Scientist: The surface in question is a patch of strands and loops on a YopX domain-containing protein from Kandleria, and the design meant to cover it is a 64-residue minibinder.

The target sequence is: MKYYYDDHILTWPDHFVICDEDGNQVFEVSCKLSIGHVMTISSSEGKRVLSDTISSWLPAFKISEEDKEIGVMKRVFSLRFEKYDFLFHGLYVRGDFLDSNYDIMKAGQCVGHYEVVNNRIIINTDDLDVITFVLGIEALKSLR

The starting binder is: MLSKEERKRLFDKFFPGGDNLIERMKKKLEENGFKINDDLEIVEFPENAAEYIEALDYYYENLR

Modelled complex:
Amino acid sequence: MKYYYDDHILTWPDHFVICDEDGNQVFEVSCKLSIGHVMTISSSEGKRVLSDTISSWLPAFKISEEDKEIGVMKRVFSLRFEKYDFLFHGLYVRGDFLDSNYDIMKAGQCVGHYEVVNNRIIINTDDLDVITFVLGIEALKSLR
Amino acid sequence: MLSKEERKRLFDKFFPGGDNLIERMKKKLEENGFKINDDLEIVEFPENAAEYIEALDYYYENLR
């Protein structure tokens, strides 16, 4: 299924909605800056929170659901290249997430696709964890 | 956030020279309290890491 929102670089604060192919709001995303960066992703299924980790020199987001940590997405300094650790349900990127399109993979299978078309971001997936994962990437990109 | 020019100045200050850039960066960082594992990842940062981080950002965007 395809999910849509207007192309932009996340800001702090920020607010936007992600719609389905029929234009129905499926997710509401709220970004704020207080002691740290906090993104809240709300849907009919519940709420997920991405928040800064206190102990990191680099951008890092803890992903929480019902106050339980369910993942971490963070920048890692490698002397060879810029590197990121995505520790969320075994999801990883095929391609370059800084490009206008990339694949989301799990256990060697493509489970989603991100692309920018006509100033819209399009996420094609049947796994809603991919939405959280893409928003985690966008949060990290906004702090580069 | 520092400008590209300021980041370049810091990069040139910390990692001068020509050959073997990765080895020179590793040596300089380790001499200044960073810990780097066998996969060339920084796993520990000193208290004064901020300017080195700016220099590394220059490296990633311009020299990798």

Colleague: Every structure and outcome here is a model's prediction, untested by experiment.

Scientist: The starting binder has no reliable pose, so its Leu56, in helix 3, has no defined partners. Is Leu56→Phe a better binder?

Colleague: Yes, it is predicted to be, and it becomes the running best. The ring rests against the target's Phe77 and Leu79, probably giving the helix a hydrophobic anchor.

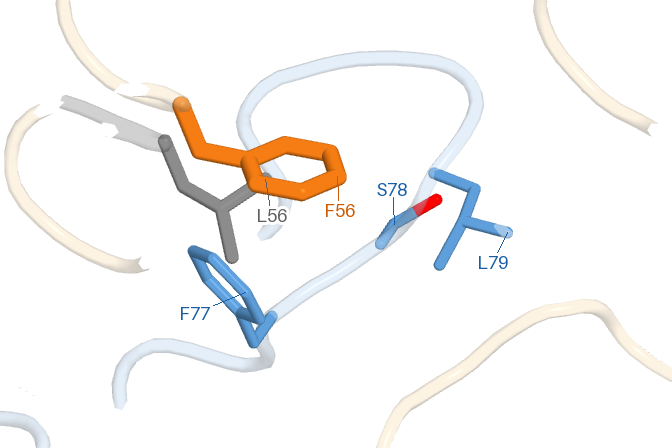
Leu56→Phe near the target's Phe77, Ser78 and Leu79, with the old side chain gray, the new one orange and target residues blue. These views use one predicted model apiece and draw its polar contacts as dashes; the text follows the consensus of the predictions, so the two can differ.

Scientist: The binder's loop residue Pro16 makes no lasting target contact. Would you keep Pro16→Gly?

Colleague: Predicted binding doesn't shift, so proline stays. Glycine makes no lasting contact either. The binder's Tyr60 stops packing against the target's Ser78, apparently without cost.

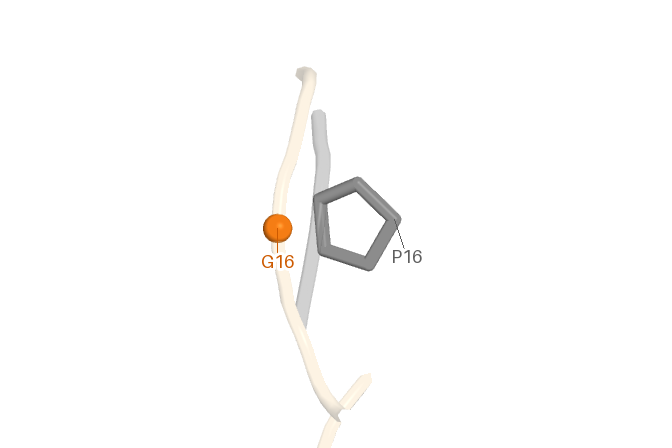
Pro16→Gly, with no target residue near enough to draw.

Scientist: Pro46, in a binder loop, only grazes the target's Trp57. Which binds more tightly, Pro46→Lys or the running best?

Colleague: Neither; they look equivalent in the predictions, and we retain proline. Lysine also just grazes Trp57, suggesting a peripheral position. Tyr60 again loses its packing with Ser78.

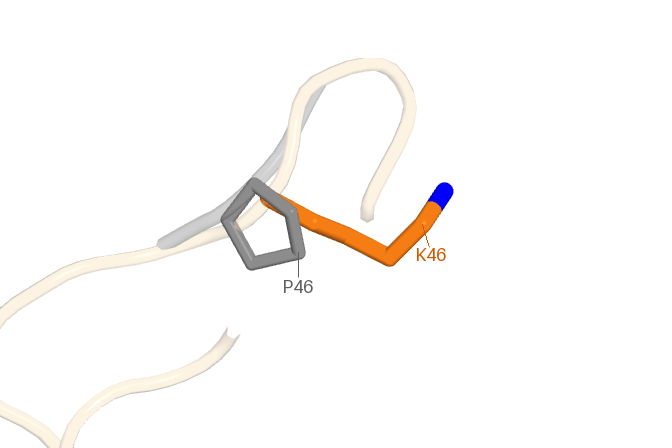
Pro46→Lys, with no target residue within drawing range.

Scientist: In helix 3, Tyr60 lies against the target's Phe77, Ser78, Phe81 and Glu82, and hydrogen-bonds to Ser78's backbone. What is the net effect of Tyr60→Arg?

Colleague: A large predicted loss, with no reliable pose left. Arginine could in principle pair with Glu82, but a flexible, charged chain probably replaces the ring poorly.

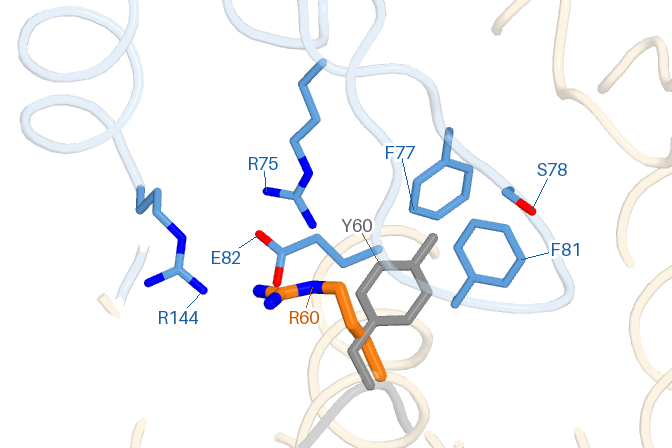
Tyr60→Arg, laid onto the earlier design's pose, near the target's Arg75, Phe77, Ser78, Phe81, Glu82 and Arg144.

Scientist: The binder's loop residue Leu40 touches the target's Leu79 and Arg80, with a backbone-to-backbone hydrogen bond to Leu79. Does Leu40→Asp hold on more tightly?

Colleague: Seemingly not; its modelled grip is similar, so leucine stays. Aspartate keeps those contacts and adds a salt bridge to Arg80, whose benefit may be offset by the cost of shedding water.

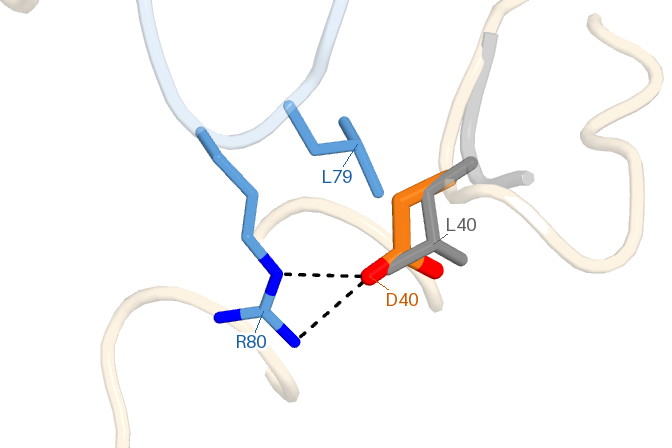
Leu40→Asp beside the target's Leu79 and Arg80.

Scientist: Back to Tyr60, with its packing and its bond to the target's Ser78. What do you expect from Tyr60→Ile?

Colleague: Diminished binding is predicted, and again the pose is uncertain. Hydrophobicity alone seems insufficient, since isoleucine lacks both the flat ring and a side-chain hydrogen-bond donor.

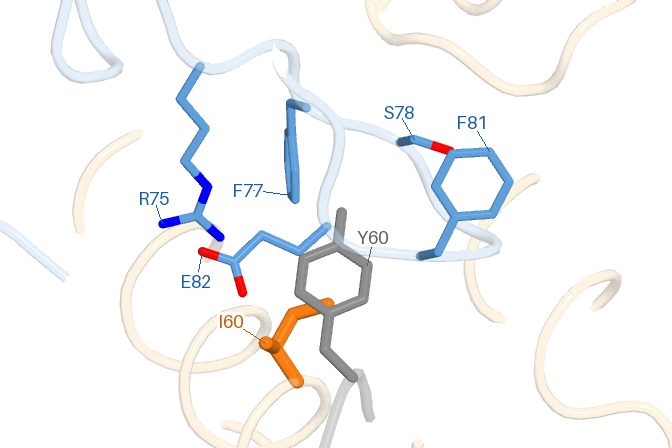
Tyr60→Ile near the target's Arg75, Phe77, Ser78, Phe81 and Glu82.

Scientist: Asp57, in helix 3, forms a salt bridge with the target's Arg75. Is Asp57→Glu a better binder?

Colleague: Yes, by prediction, and it is the new running best. The bridge persists, and Tyr60 now touches Arg75 too. Glutamate's longer reach and greater liking for helices may both help.

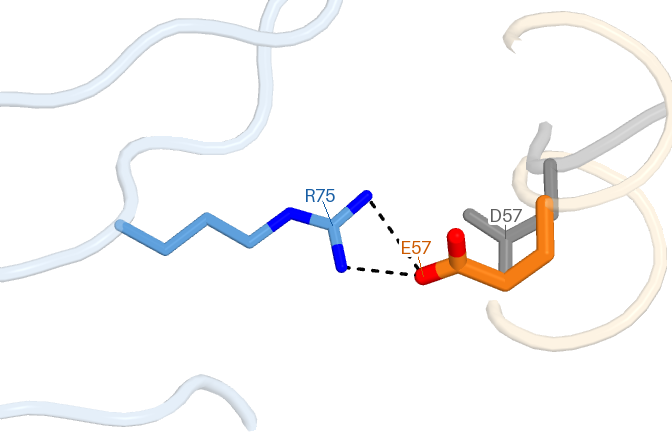
Asp57→Glu beside the target's Arg75.

Scientist: Ile42, in a binder loop, contacts the target's Phe77 and Leu79, and their backbones hydrogen-bond at Phe77. Keep Ile42→Val or drop it?

Colleague: Keep it; predicted binding improves greatly, making this the running best. Valine retains the bond and packing with Phe77 but gives up Leu79. The binder's Phe34 now reaches Phe77, while Tyr60 leaves it. Perhaps the smaller side chain lets its neighbours settle better around that ring.

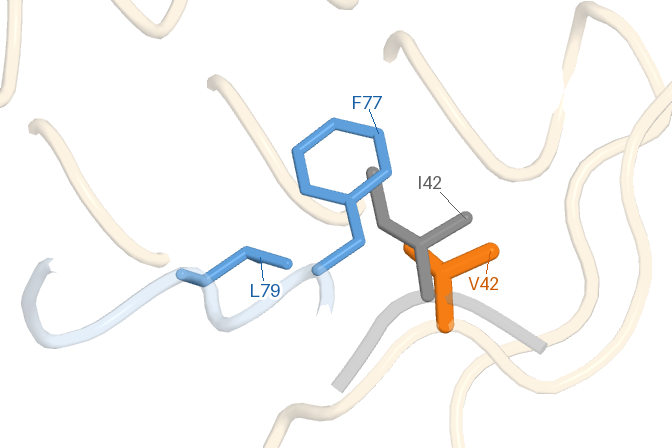
Ile42→Val near the target's Phe77 and Leu79.

Scientist: Phe56 sits against the target's Phe77 and Leu79. Compare the reversion Phe56→Leu with the running best: which binds more tightly?

Colleague: The running best, by a wide predicted margin. Leucine reaches only Phe77, and Phe34 loses that same partner. The binder's Phe45 picks up the target's Leu58, and Tyr60 regains packing with Phe77 and Ser78, but these apparently cannot replace a ring spanning Phe77 and Leu79.

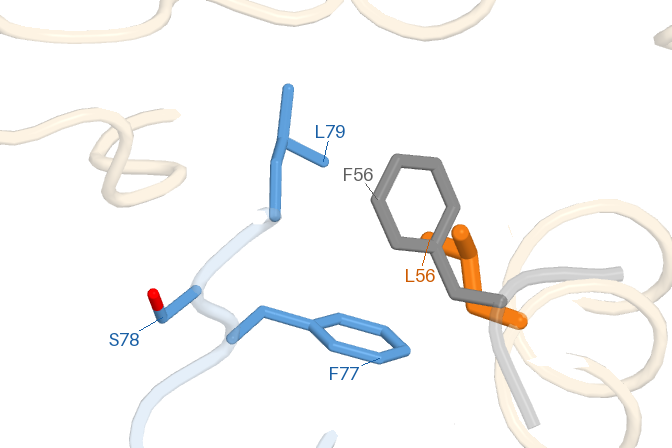
Phe56→Leu near the target's Phe77, Ser78 and Leu79.

Scientist: Tyr60 now touches the target's Phe81 and Glu82, still bonded to Ser78's backbone. What is the net effect of Tyr60→Trp?

Colleague: None is predicted, so tyrosine stays. Tryptophan keeps those partners, adds packing with Arg75 and Phe77, and also bonds to Phe81's backbone. The binder's Leu29 gains contact with Phe77 as Phe34 loses it. An aromatic hydrogen-bond donor seems to be what matters here, and extra contacts bring no evident reward.

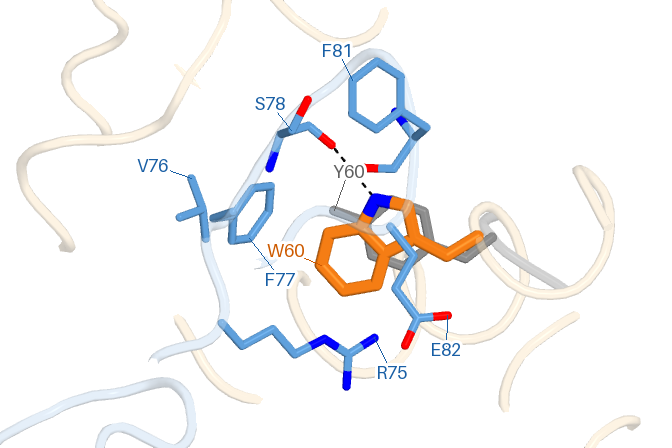
Tyr60→Trp near the target's Arg75, Val76, Phe77, Ser78, Phe81 and Glu82.

Scientist: Leu40 now leans on the target's Arg80 and keeps its backbone bond to Leu79. Does Leu40→Ile hold on more tightly?

Colleague: Seemingly not; its modelled grip loosens sharply. Isoleucine preserves both interactions and also packs against Leu79, but the binder's Tyr59 loses its packing there. Unlike leucine and aspartate, isoleucine branches right beside the backbone, which may strain this loop.

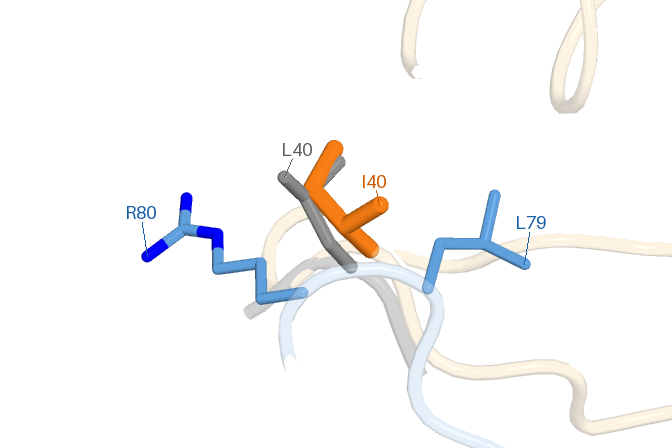
Leu40→Ile beside the target's Leu79 and Arg80.

Scientist: The binder's loop residue Glu41 lies against the target's Val76 and Lys83, forming a salt bridge with the lysine. What do you expect from Glu41→Met?

Colleague: Much weaker predicted binding. Methionine touches only Val76, and the bridge between the binder's Arg64 and the target's Glu82 also disappears. Losing the charge that complements Lys83 is the likely cause.

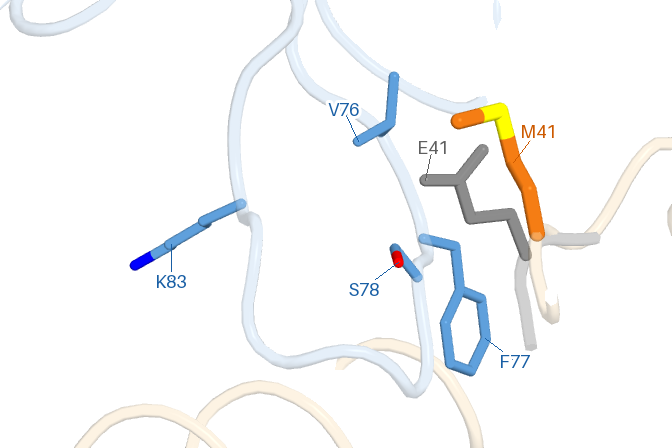
Glu41→Met near the target's Val76, Phe77, Ser78 and Lys83.

Scientist: Leu29, in helix 2, meets the target's Leu79. Is Leu29→Ala a better binder?

Colleague: No, it is predicted to be far poorer. Alanine has no lasting target contact, and Arg64's bridge is lost, although Tyr60 gains packing with Phe77 and Ser78. The short side chain probably leaves a gap beside Leu79.

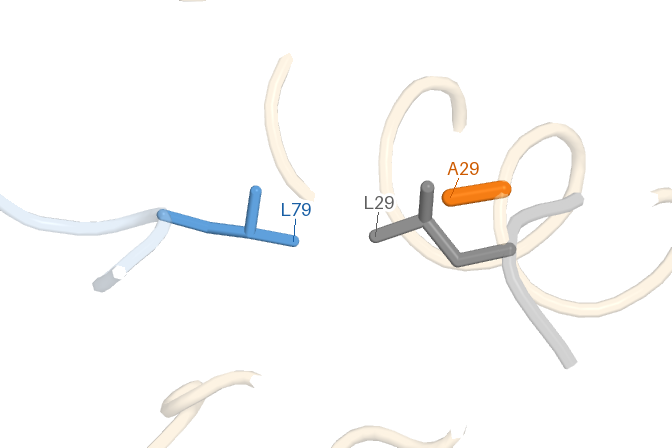
Leu29→Ala near the target's Leu79.

Scientist: Ile53, in helix 3, nestles against the target's Trp57, Leu58 and Phe77. Keep Ile53→Gln or drop it?

Colleague: Drop it; predicted binding suffers badly. Glutamine retains only Trp57. The binder's Glu41 stops packing against Lys83, and its Glu57 ends up near the target's like-charged Glu82. A polar amide probably suits this greasy patch poorly.

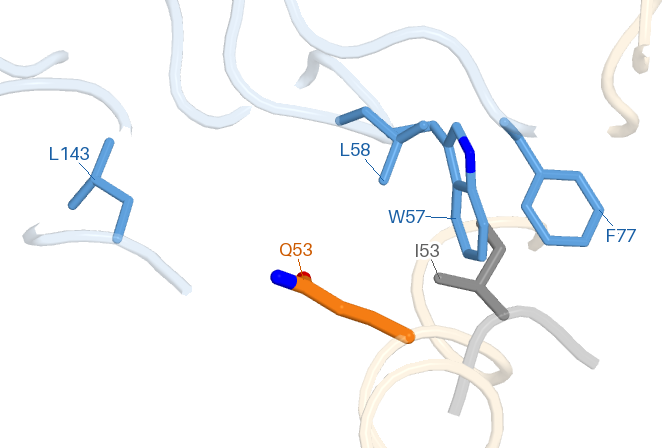
Ile53→Gln near the target's Trp57, Leu58, Phe77 and Leu143.

Scientist: Take Phe56 again, spanning the target's Phe77 and Leu79. Which binds more tightly, Phe56→Met or the running best?

Colleague: The predictions favor the running best. Methionine, like leucine, contacts only Phe77, and Arg64's bridge goes. A flexible chain seems unable to fill the space as the ring does.

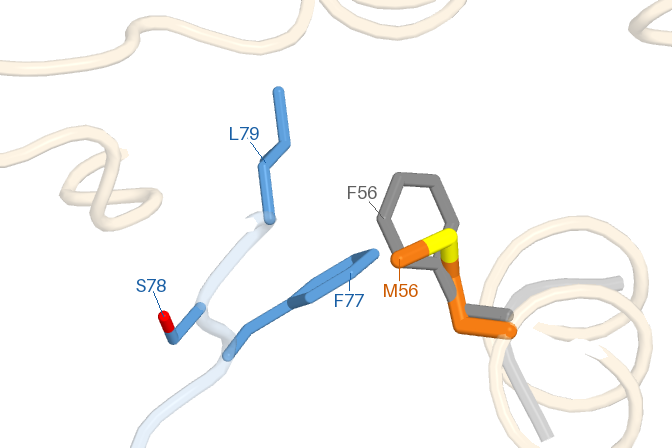
Phe56→Met near the target's Phe77, Ser78 and Leu79.

Scientist: Tyr52, in helix 3, just brushes the target's Phe77. What is the net effect of Tyr52→Thr?

Colleague: A predicted loss in binding. Threonine brushes Phe77 too, so the contacts don't explain it. Tyrosine may support the binder's own fold.

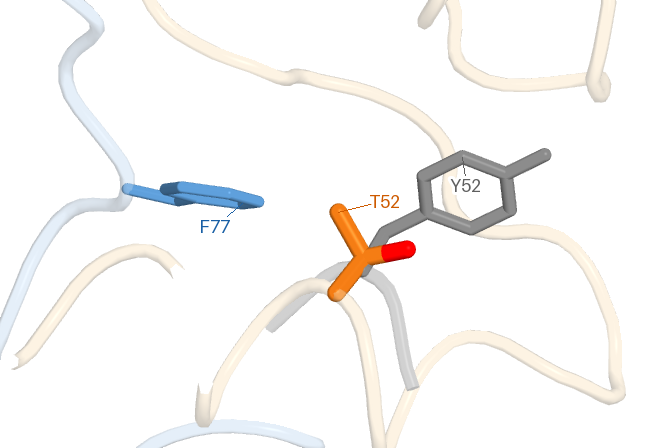
Tyr52→Thr near the target's Phe77.

Scientist: Which design is best overall?

Colleague: The one carrying Ile42→Val/Leu56→Phe/Asp57→Glu. It has a confidently modelled interface and is predicted to bind far better than the start.

Its sequence is: MLSKEERKRLFDKFFPGGDNLIERMKKKLEENGFKINDDLEVVEFPENAAEYIEAFEYYYENLR

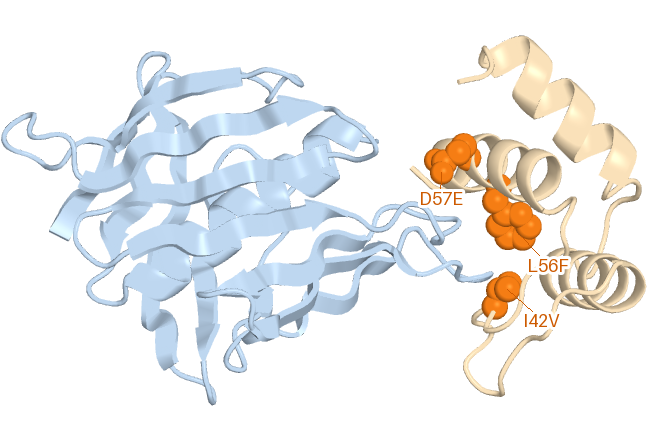
The final complex, with the target pale blue, the binder pale orange and side chains that differ from the start as orange spheres.

Scientist: So what does this target want from a binder?

Colleague: The predictions favor a close hydrophobic fit around its Phe77 and Leu79, extending to Trp57 and Leu58. On the binder, that means phenylalanine at 56, leucine at 29, isoleucine at 53 and a compact valine at 42, with residues 40 and 42 bonding backbone to backbone with the target. Position 60 favors an aromatic donor, tyrosine or tryptophan, for the target's Ser78 backbone. Glutamates at 41 and 57 complement the target's Lys83 and Arg75.

The predictions argue against shrinking Leu29, making position 53 polar, removing the rings at 52, 56 or 60, neutralizing Glu41, or placing isoleucine at 40. An added contact or salt bridge does not by itself promise a better design.